Target: a bacterial DUF4177 domain-containing protein, possibly a single domain of it, with the sequence MLMTDWEEMLEFLNREGWSYAYIKCIDLEKGTDTYYVSLRRGEEKLTSLRPTMEEAVRALSRLAESGAAG

Starting nanobody (VHH), numbered sequentially along the chain, as is the target: QVQLVESGGGLVQAGGSLRLSCAASRSISKIYVMGWYRQAPGKQRELVADITRRGSPEYADSVKGRFTIARDNAKNTAYLQMNSLKPEDTAVYYCNAYARDGRLLDLWGQGTQVTVSS

The two are predicted to dock like this:
Amino acid sequence: MLMTDWEEMLEFLNREGWSYAYIKCIDLEKGTDTYYVSLRRGEEKLTSLRPTMEEAVRALSRLAESGAAG
Amino acid sequence: QVQLVESGGGLVQAGGSLRLSCAASRSISKIYVMGWYRQAPGKQRELVADITRRGSPEYADSVKGRFTIARDNAKNTAYLQMNSLKPEDTAVYYCNAYARDGRLLDLWGQGTQVTVSS
Repeated sequence: MLMTDWEEMLEFLNREGWSYAYIKCIDLEKGTDTYYVSLRRGEEKLTSLRPTMEEAVRALSRLAESGAAG
Repeated sequence: QVQLVESGGGLVQAGGSLRLSCAASRSISKIYVMGWYRQAPGKQRELVADITRRGSPEYADSVKGRFTIARDNAKNTAYLQMNSLKPEDTAVYYCNAYARDGRLLDLWGQGTQVTVSS
């Protein structure tokens, strides 16, 4: 069974030393969901909020690549 | 308050070109990632392209080879050159930026309509 791209990306980030958590935010009236994802490595913390896990995890990977964590 | 000021949308014939711009309304110490997402009616918003402060671009597969993203860090401005436009590129395009102003901010522009007619 193939893992999704965002699951593979989280596995990669975990091997790079990041712990992670995510929360699905459900809005039944709008029928739209959002996902809050956070990465932590020591005192470094990055967060994203996006309509899909793919976008949320991708945004965090781009932030980590850009030097936002430090 | 920091705002993203967008420009460059409009109506264009298929095969044509448009250039979108997105600039921060005031100076911020660092903007880490800038880019565009788009949303067509009845569809989920999707990434189009973004670019890191270090100049590393990423593109959605659907726009690779047709769109080019660039940024001018001195002006806190990003540009999206959109060539060989297709009717399926029709959407509202939203600028997005991750910036630090004490805390990490996730900034969004108001959106600009791009309409590509056949």

All structures and binding changes described here are computed predictions, not measurements.

## Design 1: E58->I

The mutation E58->I replaces a CDR2 glutamate that forms salt bridges with R58 and R62 on a target helix and also rests against R62. The predicted result is a regression from the parent sequence, here the starting nanobody, which is retained.

The variant cannot be placed reliably on the target, so its contacts are unknown. Isoleucine carries no charge, and the loss probably comes from leaving the target's arginines without one of their acidic partners.

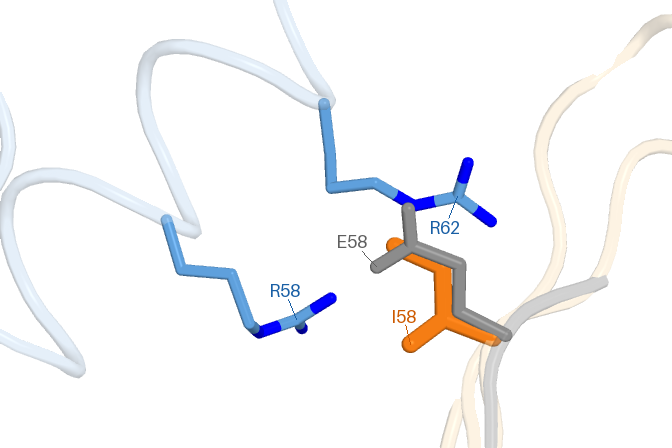
E58->I overlaid on the parent's pose near target R58 and R62, with the old side chain in gray, the new one in orange and target residues in blue. The close-ups each come from a single predicted structure, whose polar contacts are dashed; the text goes by what most predictions agree on, which may be fewer bonds.

## Design 2: D106->Q

In CDR3, D106 forms a salt bridge with R50 on a target strand. Should D106->Q be adopted, the target is expected to be held more weakly, so the parent sequence stays.

No dependable binding geometry emerges. Glutamine can form hydrogen bonds, but it is neutral and longer than aspartate, and is probably a poor substitute in an ion pair.

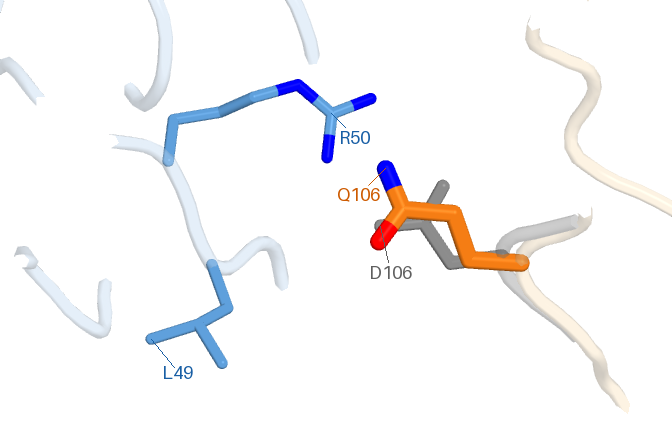
D106->Q overlaid on the parent's pose, with target L49 and R50.

## Design 3: S56->R

S56, in CDR2, hydrogen-bonds to target E65 and, through its backbone, to target R62. If S56->R is introduced, binding is predicted to improve, and this design becomes the parent sequence.

R56 keeps the backbone bond, lies along E65 and forms a salt bridge with it. The added charge pairing and packing plausibly outweigh two costs: R56 comes close to the like-charged R62, and binder R54 loses its hydrogen bond to the E65 backbone.

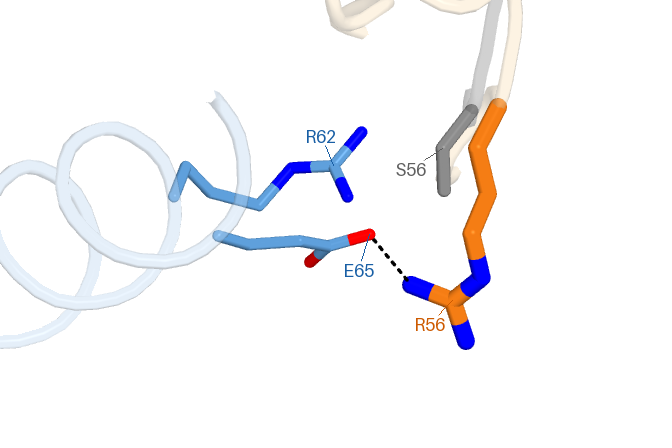
S56->R with target R62 and E65.

## Design 4: I51->V

I51 of CDR2 only grazes target R62. If I51->V is made, the binder is predicted to bind about equally well, and the mutation is not carried forward.

Valine makes the same marginal contact. Shortening a branched hydrophobic side chain by one carbon probably matters little when it contributes so little to the interface.

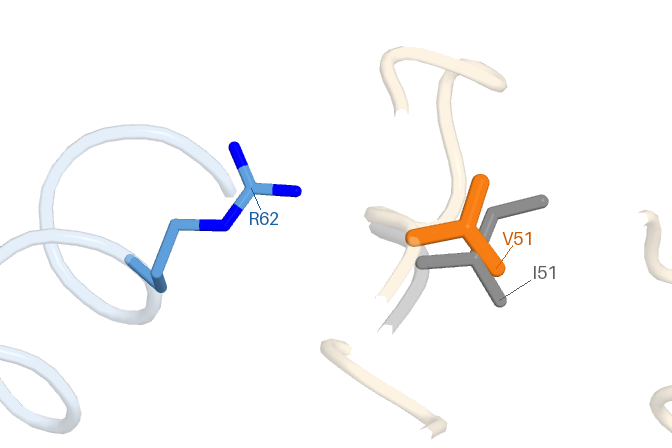
I51->V with target R62.

## Design 5: R53->Y

R53, also in CDR2, donates a hydrogen bond to the backbone of target S66. For R53->Y, the computed call is no real difference, and the parent sequence is unchanged.

The tyrosine loses this bond and merely brushes S66. That suggests the bond is dispensable and the aromatic ring gains little in its place.

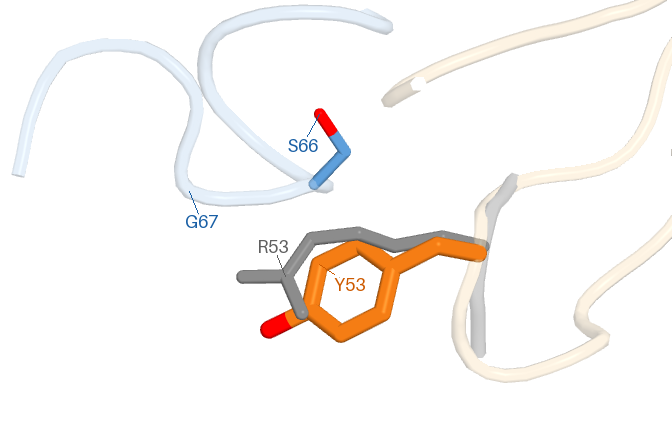
R53->Y with target S66 and G67.

## Design 6: R56->V

The mutation R56->V replaces the arginine that lies against target E65, pairs with its charge and makes a backbone hydrogen bond to target R62. The prediction is a large regression from the parent sequence, which keeps R56.

Valine preserves only the backbone bond. Elsewhere, binder Y37 loses contact with target E55, while binder E58 is no longer close to the like-charged E65. The likely problem is that a short, nonpolar side chain offers nothing to the E65 carboxylate, and relief from nearby repulsion does not appear to compensate.

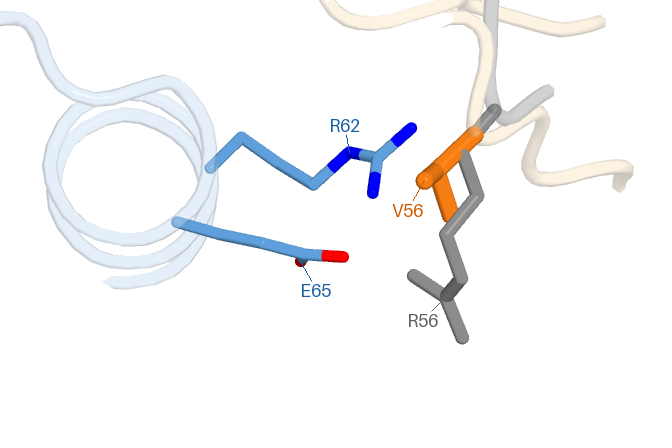
R56->V with target R62 and E65.

## Design 7: E58->I

E58->I is now made in the parent carrying R56, where binder E58 forms salt bridges with target R58 and R62, rests against R62 and sits near the like-charged E65. Should it be adopted here, the target is expected to be held much more weakly, and the mutation is set aside.

Again the complex cannot be modelled with confidence. Losses in both backgrounds suggest that attraction to the arginines is worth more than any repulsion from E65.

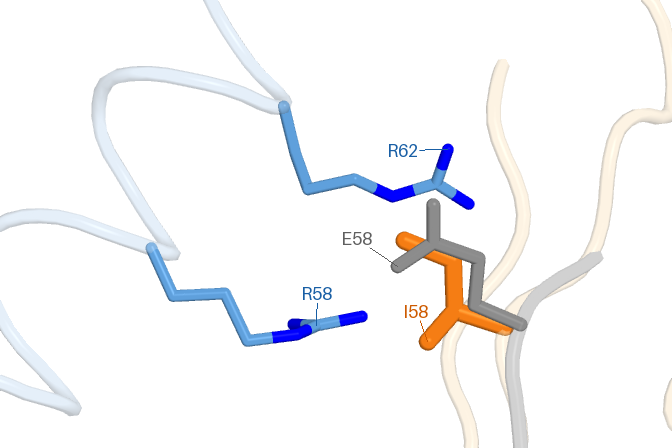
E58->I overlaid on the pose of the R56 parent, with target R58 and R62.

## Design 8: Y98->L

Y98 in CDR3 hydrogen-bonds to target R50 and makes packing contacts with R50, A59 and L63. If Y98->L is introduced, binding is predicted to improve, and the design, now carrying R56 and L98, becomes the parent sequence.

Leucine gives up R50 but stays against A59 and L63, and binder R54 regains its hydrogen bond to the target E65 backbone. A smaller aliphatic side chain may fit this hydrophobic part of the helix better and let the binder settle differently. The tyrosine's hydrogen bond may be expendable because R50 has other partners, including binder D106.

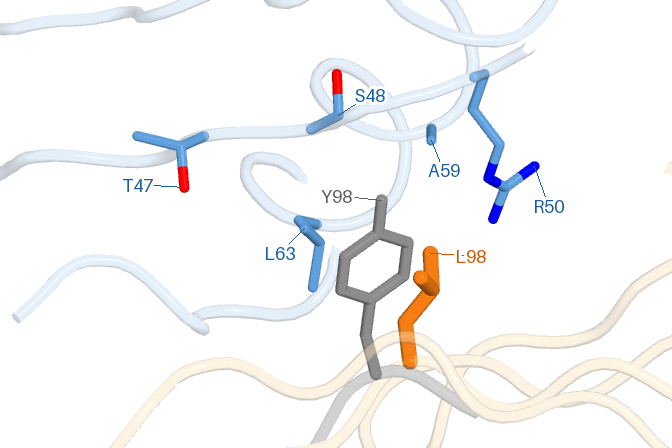
Y98->L with target R50, A59 and L63 among the residues drawn.

## Design 9: Y32->I

Y32 of CDR1 lies across target L63, S66, G67 and A68, where the helix gives way to a loop. If Y32->I is made, the binder is predicted to bind worse, so tyrosine is kept.

Isoleucine reaches only L63. Binder D50 gains packing against target R62, but binder R54 loses its bond to the target E65 backbone. Hydrophobicity alone seems insufficient here, probably because a broad, flat ring is better able to cover the end of the helix.

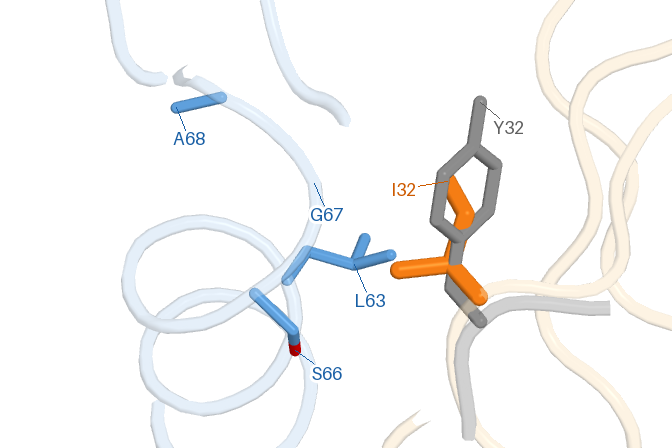
Y32->I with target L63, S66, G67 and A68.

## Design 10: D106->T

The mutation D106->T replaces the CDR3 aspartate paired with target R50. The computed call is much worse, and the parent sequence stands.

The variant has no trustworthy placement on the target. Threonine is close to aspartate in size, whereas the glutamine of design 2 is longer. Both are polar and neutral, which points to the missing negative charge as the common cause.

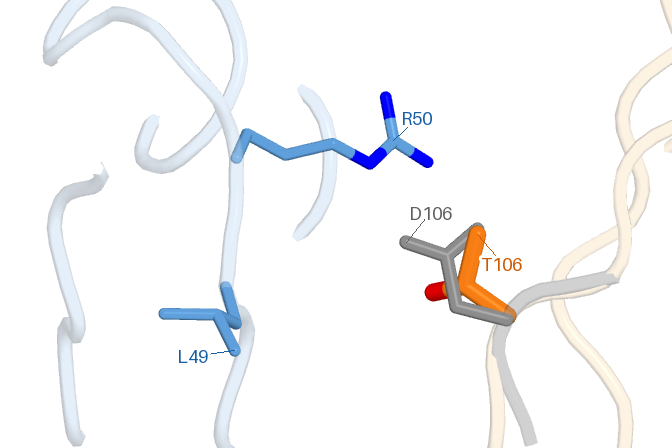
D106->T overlaid on the parent's pose, with target L49 and R50.

## Design 11: R56->I

R56->I exchanges the side chain that lies along target E65 and forms a salt bridge with it, next to R62. The predicted result is a regression from the parent sequence, so R56 remains.

Like valine, isoleucine retains only the backbone hydrogen bond to R62. Its extra carbon restores no contact with E65, supporting the inference that this position needs a polar group able to reach the carboxylate.

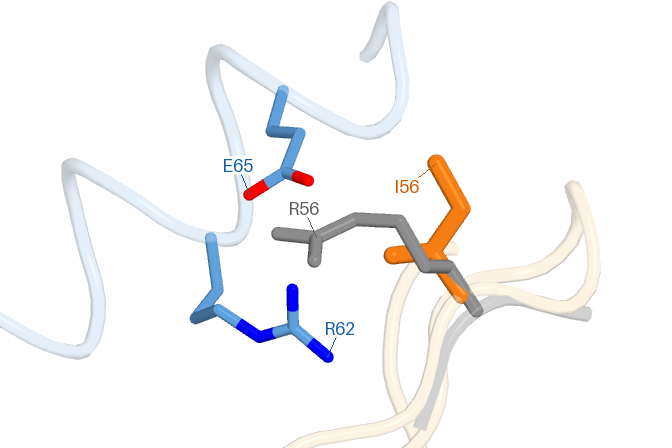
R56->I with target R62 and E65.

## Design 12: T52->H

T52 in CDR2 sits against target S66. Should T52->H be adopted, the target is expected to be held more weakly, and the mutation is not retained.

Histidine touches E65 as well as S66, but binder R56 loses its salt bridge with E65 and binder R54 loses its bond to the E65 backbone. The bulkier ring probably crowds this site, gaining a packing contact at the expense of its neighbours' polar interactions.

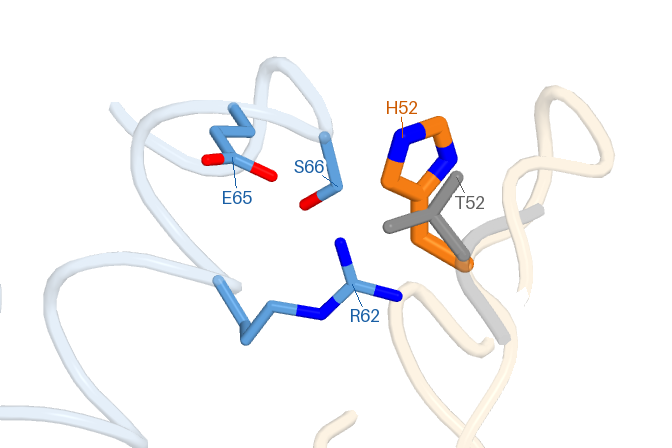
T52->H with target R62, E65 and S66.

## Design 13: R56->S

R56->S restores the original serine, now alongside L98, in place of the arginine that pairs with target E65 and lies near target R62. If it is introduced, binding is predicted to stay about the same, and the parent sequence keeps R56.

Serine hydrogen-bonds to E65, preserves the backbone bond to R62 and avoids the like-charge approach. Binder R53 also gains a hydrogen bond to the target S66 backbone. These interactions may offset the lost salt bridge. The advantage of arginine in design 3 thus seems to depend on the background, while both serine and arginine engage E65 in a way that valine and isoleucine do not.

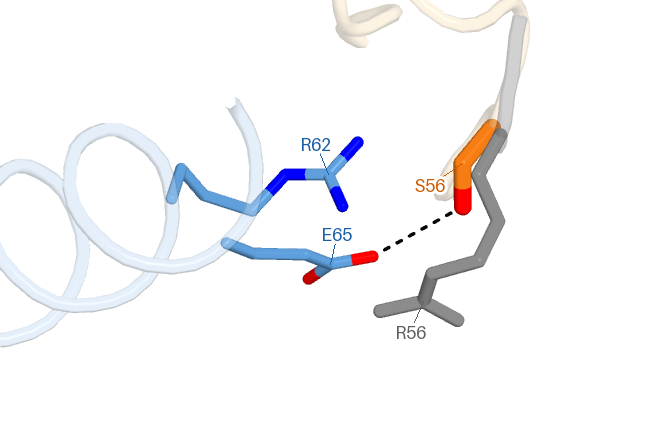
R56->S with target R62 and E65.

## Design 14: Y32->R

Y32->R puts a long, charged side chain in place of the CDR1 ring covering target L63 and S66 through A68. If it is made, the binder is predicted to bind worse, and the parent sequence is unchanged.

R32 forms a salt bridge with target E44, hydrogen-bonds to S66 and the L63 backbone, and still rests against L63. Binder D50 and L104 gain packing against target R62 and T47, respectively. However, R32 does not cover G67 and A68, and binder R54 and R100 lose their bonds to the backbones of target E65 and A68. The new polar contacts apparently cannot make up for the poorer fit at the end of the helix.

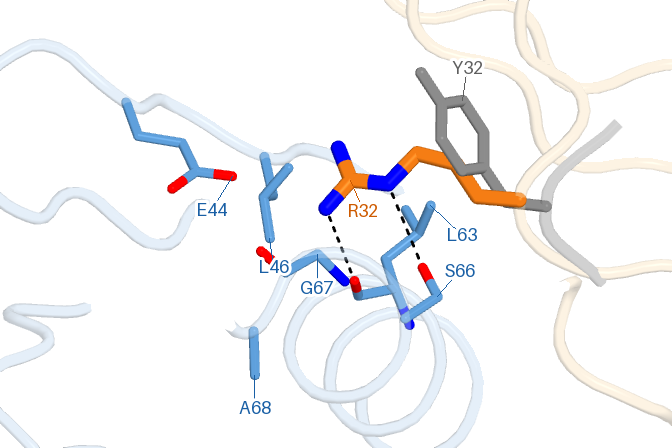
Y32->R with target E44, L63, S66, G67 and A68 among the residues drawn.

## Design 15: Y32->K

Y32->K places a lysine at the same position, where tyrosine contacts target L63, S66, G67 and A68. The computed call is worse, so Y32 stays.

K32 touches L63, bonds to S66 through its own backbone and donates a hydrogen bond to the G67 backbone. Binder D50 and L104 gain the same packing as in design 14, and binder R54 again loses its bond to target E65. Isoleucine, arginine and lysine all give up the ring's broad coverage, the likeliest shared explanation for their predicted losses.

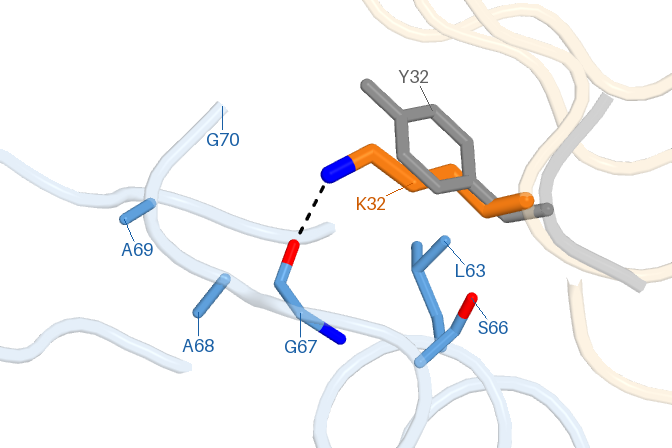
Y32->K with target L63 and S66 through G70.

## Design 16: D50->E

Binder D50, in CDR2, forms salt bridges with target R58 and R62. For D50->E, the prediction is a large regression from the parent sequence, which is retained.

No reliable complex is obtained, so contacts cannot explain the result. Because the charge is preserved, geometry is the likely cause: an extra methylene may push the carboxylate out of position between the arginines.

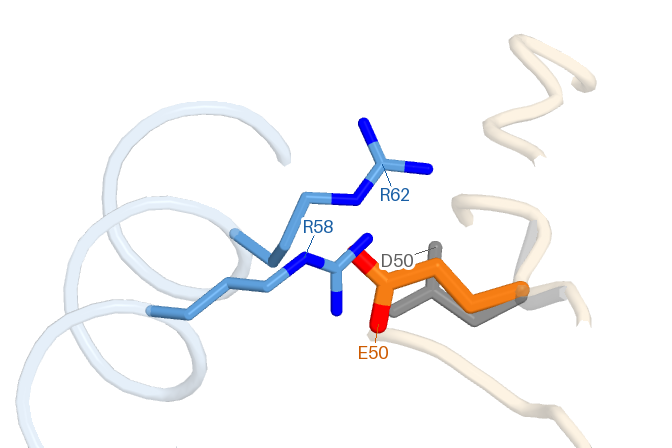
D50->E overlaid on the parent's pose, with target R58 and R62.

## Design 17: D50->N

D50->N swaps the carboxylate that pairs with target R58 and R62 for an amide of nearly the same size. Should it be adopted, the target is expected to be held much more weakly, and D50 is kept.

The variant's position on the target is again uncertain. Glutamate preserves the charge and asparagine the shape, so together they suggest that this site needs both.

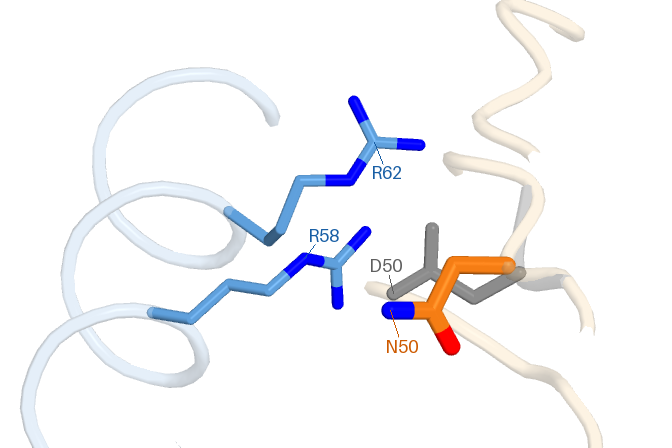
D50->N overlaid on the parent's pose, with target R58 and R62.

## Final design and target preferences

The best design overall is design 8, which carries S56->R and Y98->L. It is predicted to bind far better than the starting nanobody, and its interface is modelled with moderate confidence.

Final sequence: QVQLVESGGGLVQAGGSLRLSCAASRSISKIYVMGWYRQAPGKQRELVADITRRGRPEYADSVKGRFTIARDNAKNTAYLQMNSLKPEDTAVYYCNALARDGRLLDLWGQGTQVTVSS

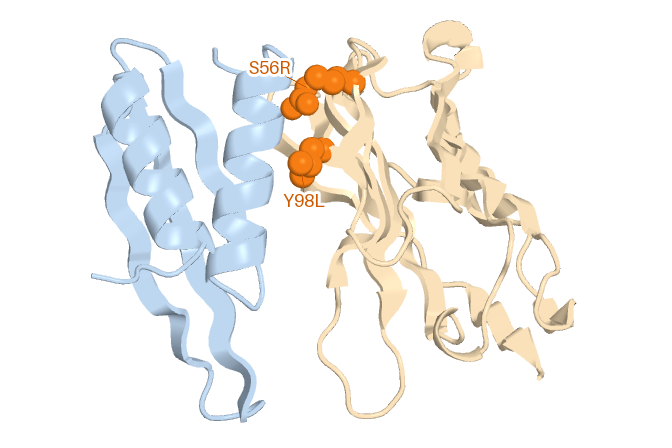
The final complex, with the target in pale blue, the binder in pale orange and the side chains that differ from the start as orange spheres.

The predictions favor acidic partners for the target's arginines: binder D50 and E58 facing target R58 and R62, and binder D106 facing target R50. Position 50 of the binder appears to need the short reach of aspartate as well as its charge. Binder Y37, N96 and W108 also contact R50 in the final model, but their importance is untested.

Along the target helix, the predictions favor leucine over tyrosine at binder position 98, against A59 and L63, and the broad ring of Y32 where the helix ends. Binder position 56 does best with a polar side chain that engages target E65, with arginine and serine comparable once L98 is present. Positions 51 and 53 tolerate the mutations tried, without predicted gain.

The changes to avoid, by these predictions, are neutralizing binder D50, E58 or D106, lengthening D50, placing a branched hydrophobic residue at 56, crowding position 52 with a ring, and trading Y32 for an aliphatic or basic side chain, even one that adds polar contacts.